Researcher: The target is a helix-turn-helix protein from Actinomycetes: MNEQTGRPVLIFDAVAFDAAVKERGYETQADKAGFLGVSRASYSKVTRGLEQPSPKFIAAVLIKLSDPDSPDSLNRFFKAEIR

The starting antibody Fv is: VH: EVQLVESGGGLVQPGGSLRLSCAASGFTFRRNLMNWVRQAPGKGLEWVGEIINNAGTDTTHYAESVKGRFTISRDDSKNSLYLQMNSLKTEDTAVYYCARLYLDYDSSGEGHVVLDPWGQGTTVTVSS VL: DIVMTQTPLSLSVTPGQPASISCKSSQSFNSEDDERNLNWVLQKPGQSPQRLIYEVSKRDSGVPDRFSGSGSGTDFTLKISRVEAEDVGVYYCMQDIETITFGQGTKLEIK

Backbone model:
């Protein structure tokens, strides 16, 4: 693997997440971090692409926004990229 | 070596416009989080704004003092960051720095946010 | 926005004497993740800013051990146990929990 050309990472799609939670009243970063049970700083780092979402972060998104009628919740909120 | 070089500063009248550039070298510019920070004469540092790439989309955030008047953009093919400043006020007079923000992992394995490197700055003077 | 308020704004110190700079935030740093984003930055005369302390209390590479940081919640402190001539400049506390904000700066001078 060429470490200078990047590595596989998982990127949180904050725009998709924002759209999903806005009508539930979660608009500030503090509200969204609280909804997911993570710190404001952790939420900020993940949404800015500085830090990969942890398994706990991913699980929180999927559990709290899971739709039994939609099988693609992971792809709705996360994208894999070479970084 | 990692470098950021600002340019495009100058003298402009209140209400005018100016576009600053920041040329990056020595690191992978694409997907790095970039910032503008300014320092008015005899005053402290003031964050102006940031541009981030999130899932293929550039997103910007601004300090309240410049929101609606300044626009940050980037051109990854040219390794360049830009600050478009409109409706300039005398209070916007400052040295403008660009700076990279990234996560650095120390010997303990903990990641922490770093604002480095900084450019040398370019001076904007807004005066009648 | 999180407002960072420094005191004093100016400090004049005899060489060899201690110095202390306070930084208070408008919002509490409620977790270790929040504290990872509290830094101290030094701008020496004629230079761009450089990092001094990160994560409240950790010294950056090459920073002498006479510099120490402490604090939690809303109250943070930078101390210099014995000020030297090379320490002159402006010291800023800085946070990046959601967006970057700086304190007003504390100018350190030798008297």
């Amino acid at each position: 693997m060429n470490e200078q050309t990047g590595r596989p990472v998982l990127i949180f799609d904050a725009v998709a997440f924002d759209a999903a939670v806005k009508e539930r009243g979660y608009e500030t970063q503090a509200d969204k971090a609280g909804f997911l049970g993570v710190s404001r700083a952790s939420y900020s780092k993940v949404t800015r692409g500085l830090e990969q979402p942890s398994p706990k972060f991913i699980a929180a998104v999927l559990i709290k926004l899971s739709d039994p009628d939609s099988p693609d919740s992971l792809n709705r909120f996360f994208k894999a990229e070479i970084r | 070596e990692v470098q950021l070089v600002e340019s495009g500063g100058g003298l402009v009248q209140p209400g005018g416009s100016l576009r600053l550039s920041c040329a990056a070298s020595g690191f992978t510019f694409r997907r790095n989080l970039m910032n503008w920070v300014r320092q008015a004469p005899g005053k402290g540092l003031e964050w102006v704004g940031e541009i981030i790439n999130n899932a293929g989309t550039d997103t910007t955030h601004y300090a309240e003092s410049v929101k609606g008047r300044f626009t940050i953009s980037r051109d990854d093919s040219k390794n360049s960051l830009y600050l478009q400043m409109n409706s300039l006020k005398t209070e916007d007079t400052a040295v403008y720095y660009c700076a990279r923000l990234y996560l650095d992992y120390d010997s303990s394995g903990e990641g922490h946010v770093v604002l480095d490197p900084w450019g040398q700055g370019t001076t904007v003077t807004v005066s009648s | 926005d999180i407002v960072m308020t420094q005191t004093p704004l100016s400090l004049s110190v005899t060489p060899g004497q201690p110095a202390s700079i306070s930084c208070k935030s408008s919002q509490s740093f409620n977790s270790e993740d929040d504290e990872r984003n509290l830094n101290w930055v030094l701008q020496k005369p004629g230079q761009s800013p450089q990092r001094l302390i990160y994560e409240v209390s950790k010294r950056d590479s090459g920073v002498p051990d006479r510099f120490s940081g402490s604090g939690s919640g809303t109250d943070f402190t930078l101390k210099i146990s014995r000020v030297e001539a090379e320490d002159v400049g402006v010291y800023y506390c800085m946070q990046d929990i959601e967006t970057i904000t700086f304190g007003q700066g504390t100018k350190l001078e030798i008297k």

Modeller: All structures and outcomes here are computed rather than measured, so every effect on binding is a prediction.

Researcher: Numbering each chain sequentially, is the interaction likely to be reinforced by I to L at heavy position 52?

Modeller: No, it is predicted to stay about as it is. Either isomer in this CDR-H2 position rests against target R48. Heavy R31 loses its salt bridge to target E81, at no apparent cost. Isoleucine stays.

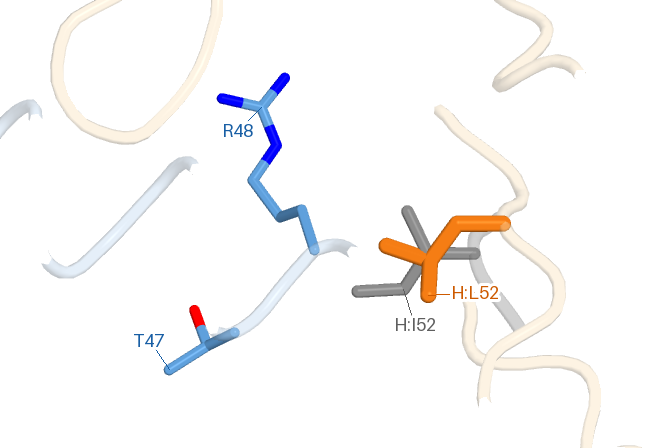
Heavy I to L at position 52, with the old side chain gray, the new one orange, and target T47 and R48 blue. These views use one predicted model apiece and draw its polar contacts as dashes; the text counts only contacts that most of the models share.

Researcher: Does L to R at heavy position 103 help or hurt?

Modeller: It is predicted to help, making this the best design so far. In CDR-H3, leucine lies against target L50 and E51, whereas arginine hydrogen-bonds to the L50 backbone. Heavy V113 also gains contact with target L50, and new hydrogen bonds join heavy N54 to the target A14 backbone and light N37 to target K45. The benefit may be spread over several loops.

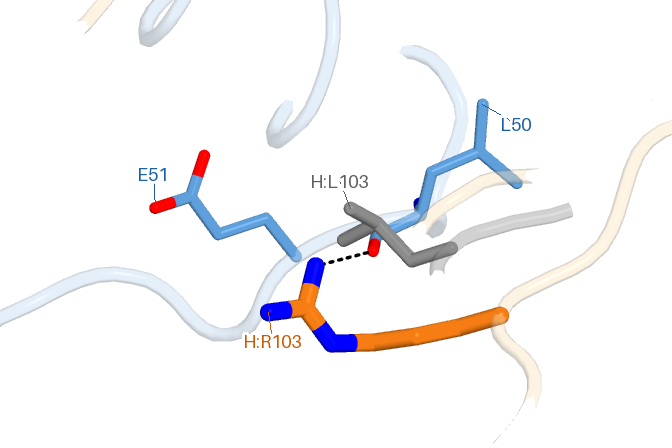
Heavy L to R at position 103, beside target L50 and E51.

Researcher: Tell me whether R to I at heavy position 103 affects binding.

Modeller: It seems to: predicted binding weakens. Isoleucine touches target L50, but its hydrocarbon side chain cannot hydrogen-bond to the backbone. Heavy V113 also loses contact with target K45 and L50, and heavy R31 its salt bridge to target E81. Arginine stays.

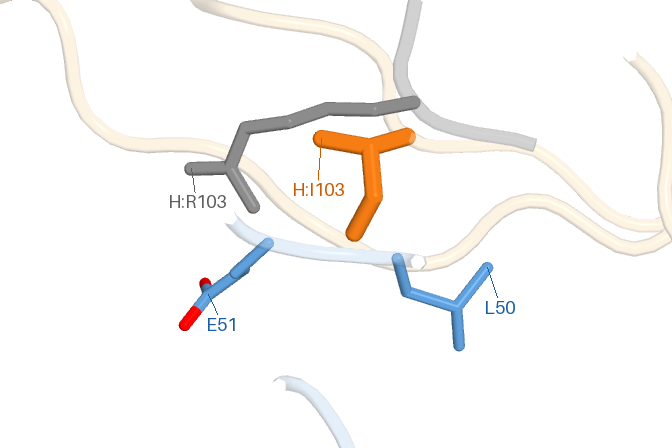
Heavy R to I at position 103, beside target L50 and E51.

Researcher: In the model, do L to F at heavy position 101 and I to Q at light position 97 tighten or loosen the complex?

Modeller: They loosen the modelled complex, so neither is kept. Phenylalanine in CDR-H3 meets target L50, as leucine does. Glutamine in CDR-L3 keeps the contact with target R40 and the backbone hydrogen bond to S44, but loses A41. Light R36 gains a salt bridge to target E51, while heavy T57 leaves target V15 and light E98 stops packing against target R40. Either substitution could be responsible.

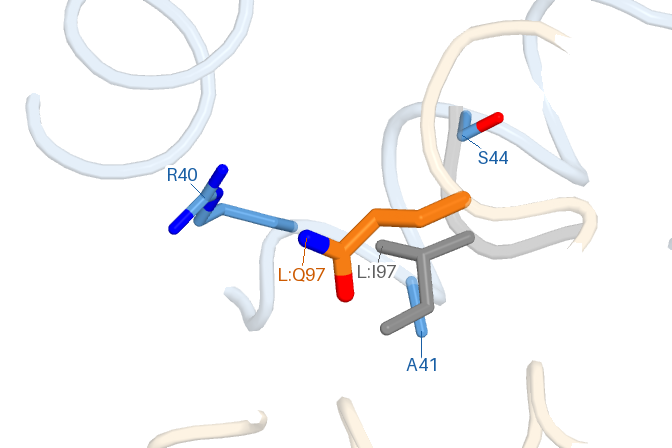
Light I to Q at position 97, with target R40, A41 and S44.

Researcher: Is the candidate with T to M at heavy position 57 predicted to be the better binder?

Modeller: No, it is predicted to be comparable, and threonine stays. Threonine in CDR-H2 sits against target V15, which the longer methionine only grazes. Heavy N54 also loses its hydrogen bond to the target A14 backbone, suggesting that this patch tolerates some loosening.

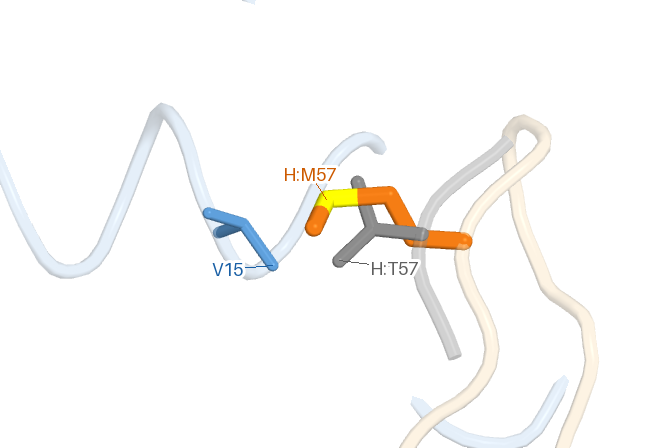
Heavy T to M at position 57, beside target V15.

Researcher: Is the interaction likely to be reinforced by R to S at heavy position 103?

Modeller: No, it is predicted to be undermined, so arginine remains. Serine keeps the hydrogen bond to the target L50 backbone and also packs there. Heavy Y105 gains contact with target Q52, and light D34 bonds to the target A41 backbone. These contacts don't explain the decline. Arginine's length or charge may matter beyond its hydrogen bond.

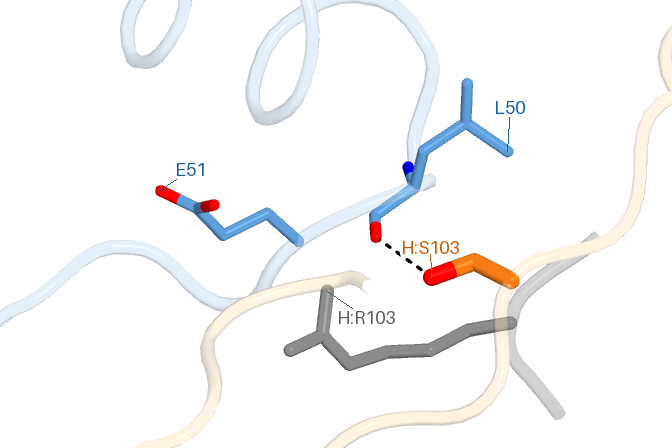
Heavy R to S at position 103, beside target L50 and E51.

Researcher: Do L to D at heavy position 33 and S to N at light position 31 help or hurt?

Modeller: They hurt predicted binding badly and are dropped. Beforehand, heavy L33 in CDR-H1 lies against target R48 and L50, while light S31 in CDR-L1 just brushes target S39. The candidate cannot be placed reliably, so its contacts are unknown. Putting a charge beside target L50 may be costly, but that substitution isn't isolated.

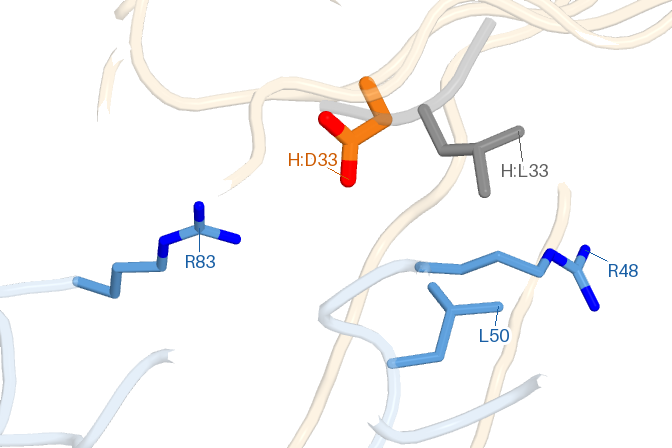
Heavy L to D at position 33, with target R48, L50 and R83.

Researcher: Tell me whether L to I at heavy position 101 affects binding.

Modeller: It seems to: computed binding weakens, and leucine stays. Both residues contact target L50, so the contacts give no explanation. Isoleucine branches nearer the backbone and may fit less comfortably.

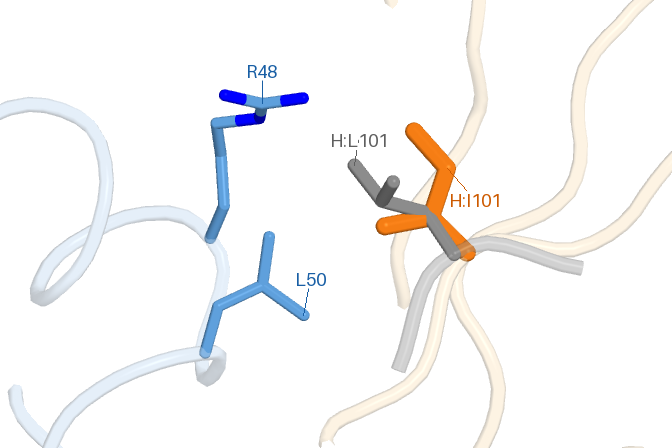
Heavy L to I at position 101, beside target R48 and L50.

Researcher: In the model, do L to H at heavy position 33 and E to R at heavy position 50 tighten or loosen the complex?

Modeller: They loosen the modelled complex greatly, and neither is kept. Heavy L33 rests on target R48 and L50, and heavy E50 in CDR-H2 forms a salt bridge with that R48. The candidate's position is too uncertain to assign new contacts. Reversing the charge plausibly repels target R48, though the more polar histidine may contribute too.

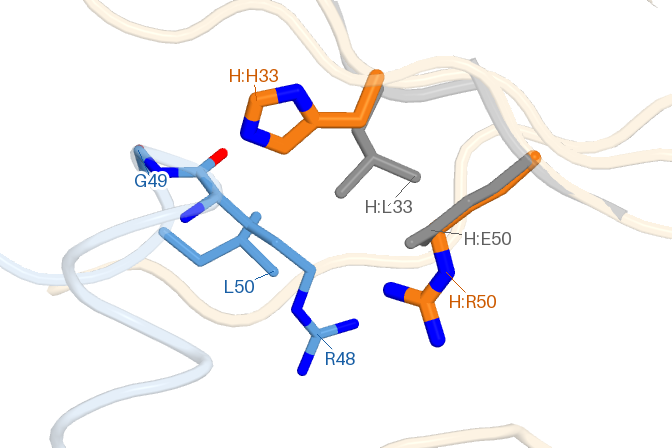
Heavy L to H at position 33 and E to R at position 50, laid onto the earlier design's pose, with target R48, G49 and L50.

Researcher: Is the candidate with I to Y at heavy position 52 predicted to be the better binder?

Modeller: Yes, it is predicted to bind better and becomes the best design so far. Both residues contact target R48, and heavy L33 loses touch with target L50, so the contacts alone don't explain the gain. A flat aromatic ring may offer arginine a broader surface than isoleucine or leucine can.

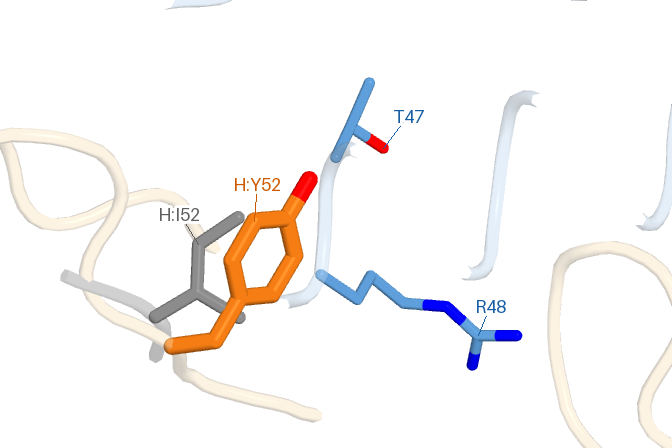
Heavy I to Y at position 52, beside target T47 and R48.

Researcher: Is the interaction likely to be reinforced by D to N at light position 33?

Modeller: No, it is expected to stay much the same, so aspartate remains. This CDR-L1 residue trades packing and a hydrogen bond with target S39 for a hydrogen bond to R40. Light D96 gains a salt bridge and backbone hydrogen bond to target K45, and light I97 a backbone hydrogen bond to target R48, without evident benefit.

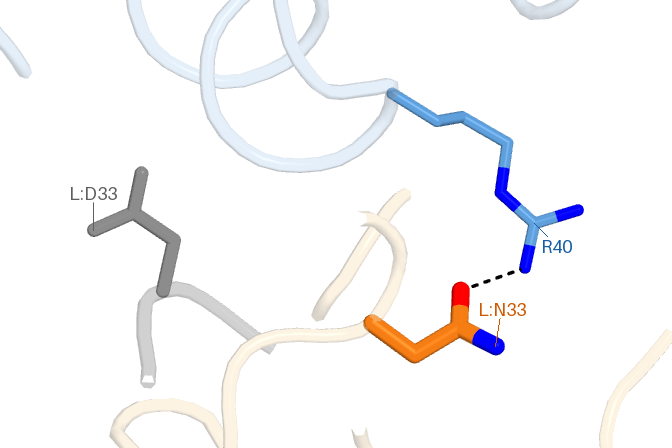
Light D to N at position 33, beside target R40, with the old binder laid onto the new pose.

Researcher: Do R to G at heavy position 31 and L to V at heavy position 33 help or hurt?

Modeller: Neither, by prediction, and the pair is not kept. Heavy R31 in CDR-H1 presses against target R83, bringing positive charges together. Glycine removes that repulsion but also most of the contact, effects that may cancel. Valine reaches target R48 and L50, where leucine now meets only R48.

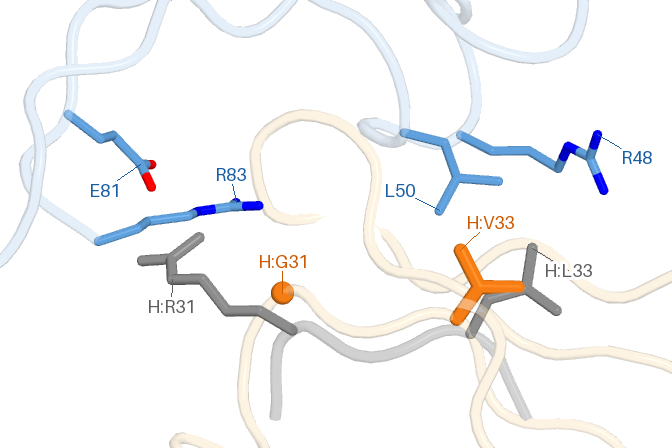
Heavy R to G at position 31 and L to V at position 33, with target R48, L50, E81 and R83.

Researcher: Tell me whether L to Y at heavy position 33, with D to V at light position 34, affects binding.

Modeller: It seems to: predicted binding weakens, and both are dropped. Tyrosine keeps the contact with target R48, adds a hydrogen bond to it and reaches L50. In CDR-L1, aspartate skims target A41, while valine has no lasting contact. Light D96 gains a backbone hydrogen bond to target K45 but loses its salt bridge to R48. Heavy R31 also stops packing against target R83, as does light I97 against target R40.

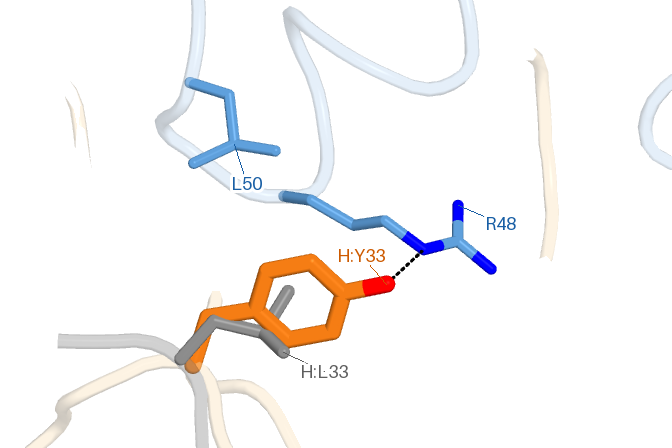
Heavy L to Y at position 33, beside target R48 and L50.

Researcher: In the model, does D to V at light position 34 alone tighten or loosen the complex?

Modeller: Neither; modelled binding is about unchanged, and aspartate stays. The faint contact with target A41 again disappears, as do the links from light D96 to target R48 and light I97 to target R40. Light F29 now meets that R40, light D33 shifts its packing from target S39 to A41, and heavy L33 regains target L50. This points to heavy Y33, perhaps its bulk, as the previous candidate's problem.

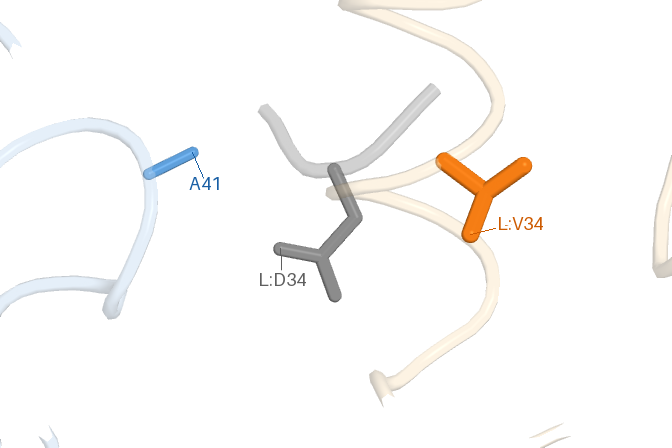
Light D to V at position 34, beside target A41.

Researcher: Is the candidate with D to S at light position 33 and I to L at light position 97 predicted to be the better binder?

Modeller: No, it is predicted to be comparable and is not kept. Serine preserves the hydrogen bond to target S39 but not the packing. Leucine preserves the contacts with target R40, A41 and S44, adding a backbone hydrogen bond to Q29. Light D34 bonds to the target A41 backbone, while light D96 loses its bridge to target R48 and light E98 its packing against target R40. Gains and losses may balance.

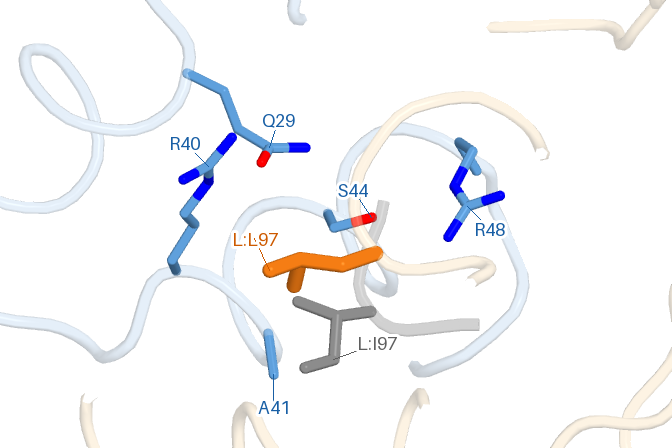
Light I to L at position 97, with target Q29, R40, A41, S44 and R48.

Researcher: Is the interaction likely to be reinforced by Y to F at heavy position 102?

Modeller: No, it is predicted to be left about as it is, and tyrosine stays. Either ring in CDR-H3 only grazes target L50, with phenylalanine also brushing M1, so the hydroxyl appears to contribute little.

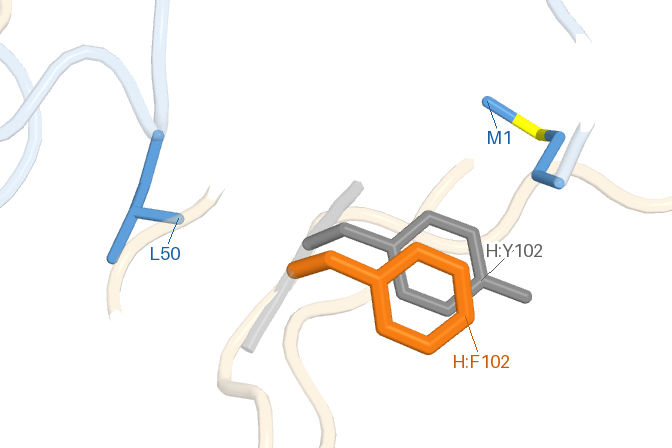
Heavy Y to F at position 102, with target M1 and L50.

Researcher: Do R to N at heavy position 31 and L to V at heavy position 33 help or hurt?

Modeller: They are predicted to help, giving the best design so far. Asparagine keeps the contact with target R83 without arginine's like charge. Valine meets target L50 as well as R48, and heavy Y52 gains contact with target T47. The earlier glycine candidate differs only at heavy position 31, suggesting that an uncharged side chain able to touch R83 matters. Valine's own contribution isn't isolated.

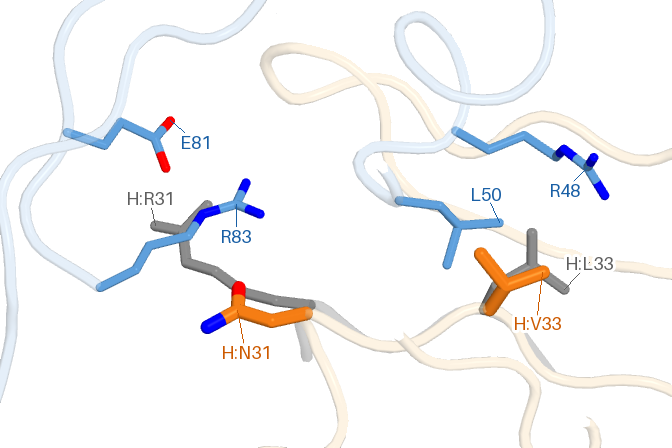
Heavy R to N at position 31 and L to V at position 33, with target R48, L50, E81 and R83.

Researcher: Tell me whether V to D at heavy position 33, with Y to F at heavy position 52, affects binding.

Modeller: It seems to: predicted binding weakens sharply, and neither is kept. Aspartate trades valine's packing against target R48 and L50 for a salt bridge to R48. Light D96 loses its own bridge to that arginine, while light E98 gains a backbone hydrogen bond to it. Phenylalanine retains tyrosine's contacts with target T47 and R48. Lost nonpolar packing therefore seems the likelier cause, though the missing hydroxyl could contribute.

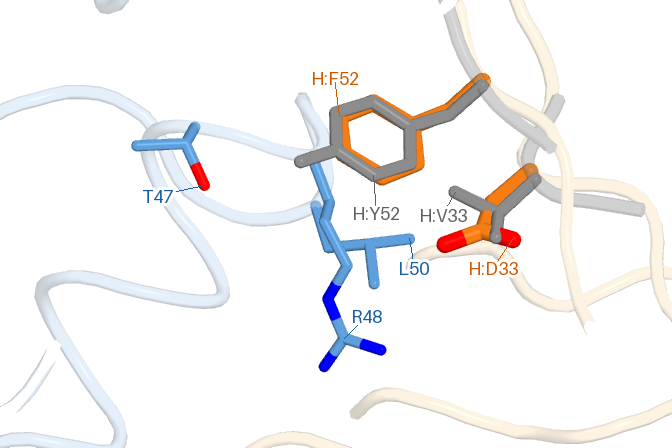
Heavy V to D at position 33 and Y to F at position 52, with target T47, R48 and L50.

Researcher: Which design is best overall?

Modeller: The one whose heavy chain carries R to N at position 31, L to V at 33, I to Y at 52 and L to R at 103. It is predicted to bind far better than the start, with a confidently modelled interface: VH: EVQLVESGGGLVQPGGSLRLSCAASGFTFRNNVMNWVRQAPGKGLEWVGEIYNNAGTDTTHYAESVKGRFTISRDDSKNSLYLQMNSLKTEDTAVYYCARLYRDYDSSGEGHVVLDPWGQGTTVTVSS VL: DIVMTQTPLSLSVTPGQPASISCKSSQSFNSEDDERNLNWVLQKPGQSPQRLIYEVSKRDSGVPDRFSGSGSGTDFTLKISRVEAEDVGVYYCMQDIETITFGQGTKLEIK

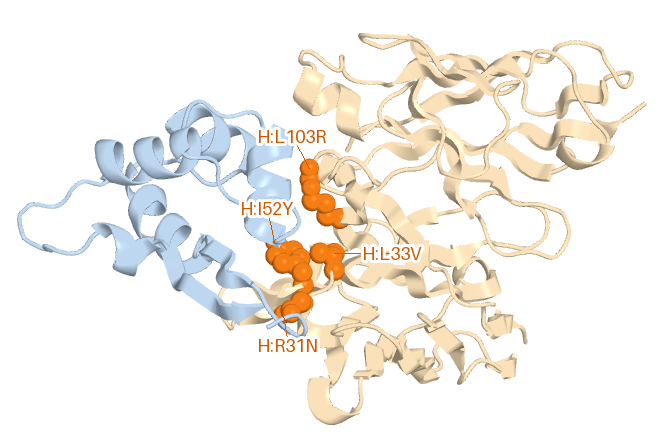
The whole final complex, with the target pale blue, the binder pale orange and side chains that differ from the start as orange spheres.

Researcher: What does this target want from a binder?

Modeller: The predictions favor a close fit around target R48 and L50. On the heavy chain, that means tyrosine at 52, a compact aliphatic residue at 33, leucine at 101 and arginine at 103, with E50 retained to pair with target R48. Opposite target R83, they favor neutral asparagine at heavy 31, at least alongside heavy V33.

The light chain's contacts around target S39 to S44 appear more forgiving, accepting small polar residues at light 33 and isoleucine or leucine at light 97.

The predictions disfavor isoleucine at heavy 101 and isoleucine or serine at heavy 103. From paired substitutions, they also argue against charged or bulky residues at heavy 33 and a positive charge at heavy 50. An extra hydrogen bond or salt bridge is not, by itself, a reliable sign of better predicted binding.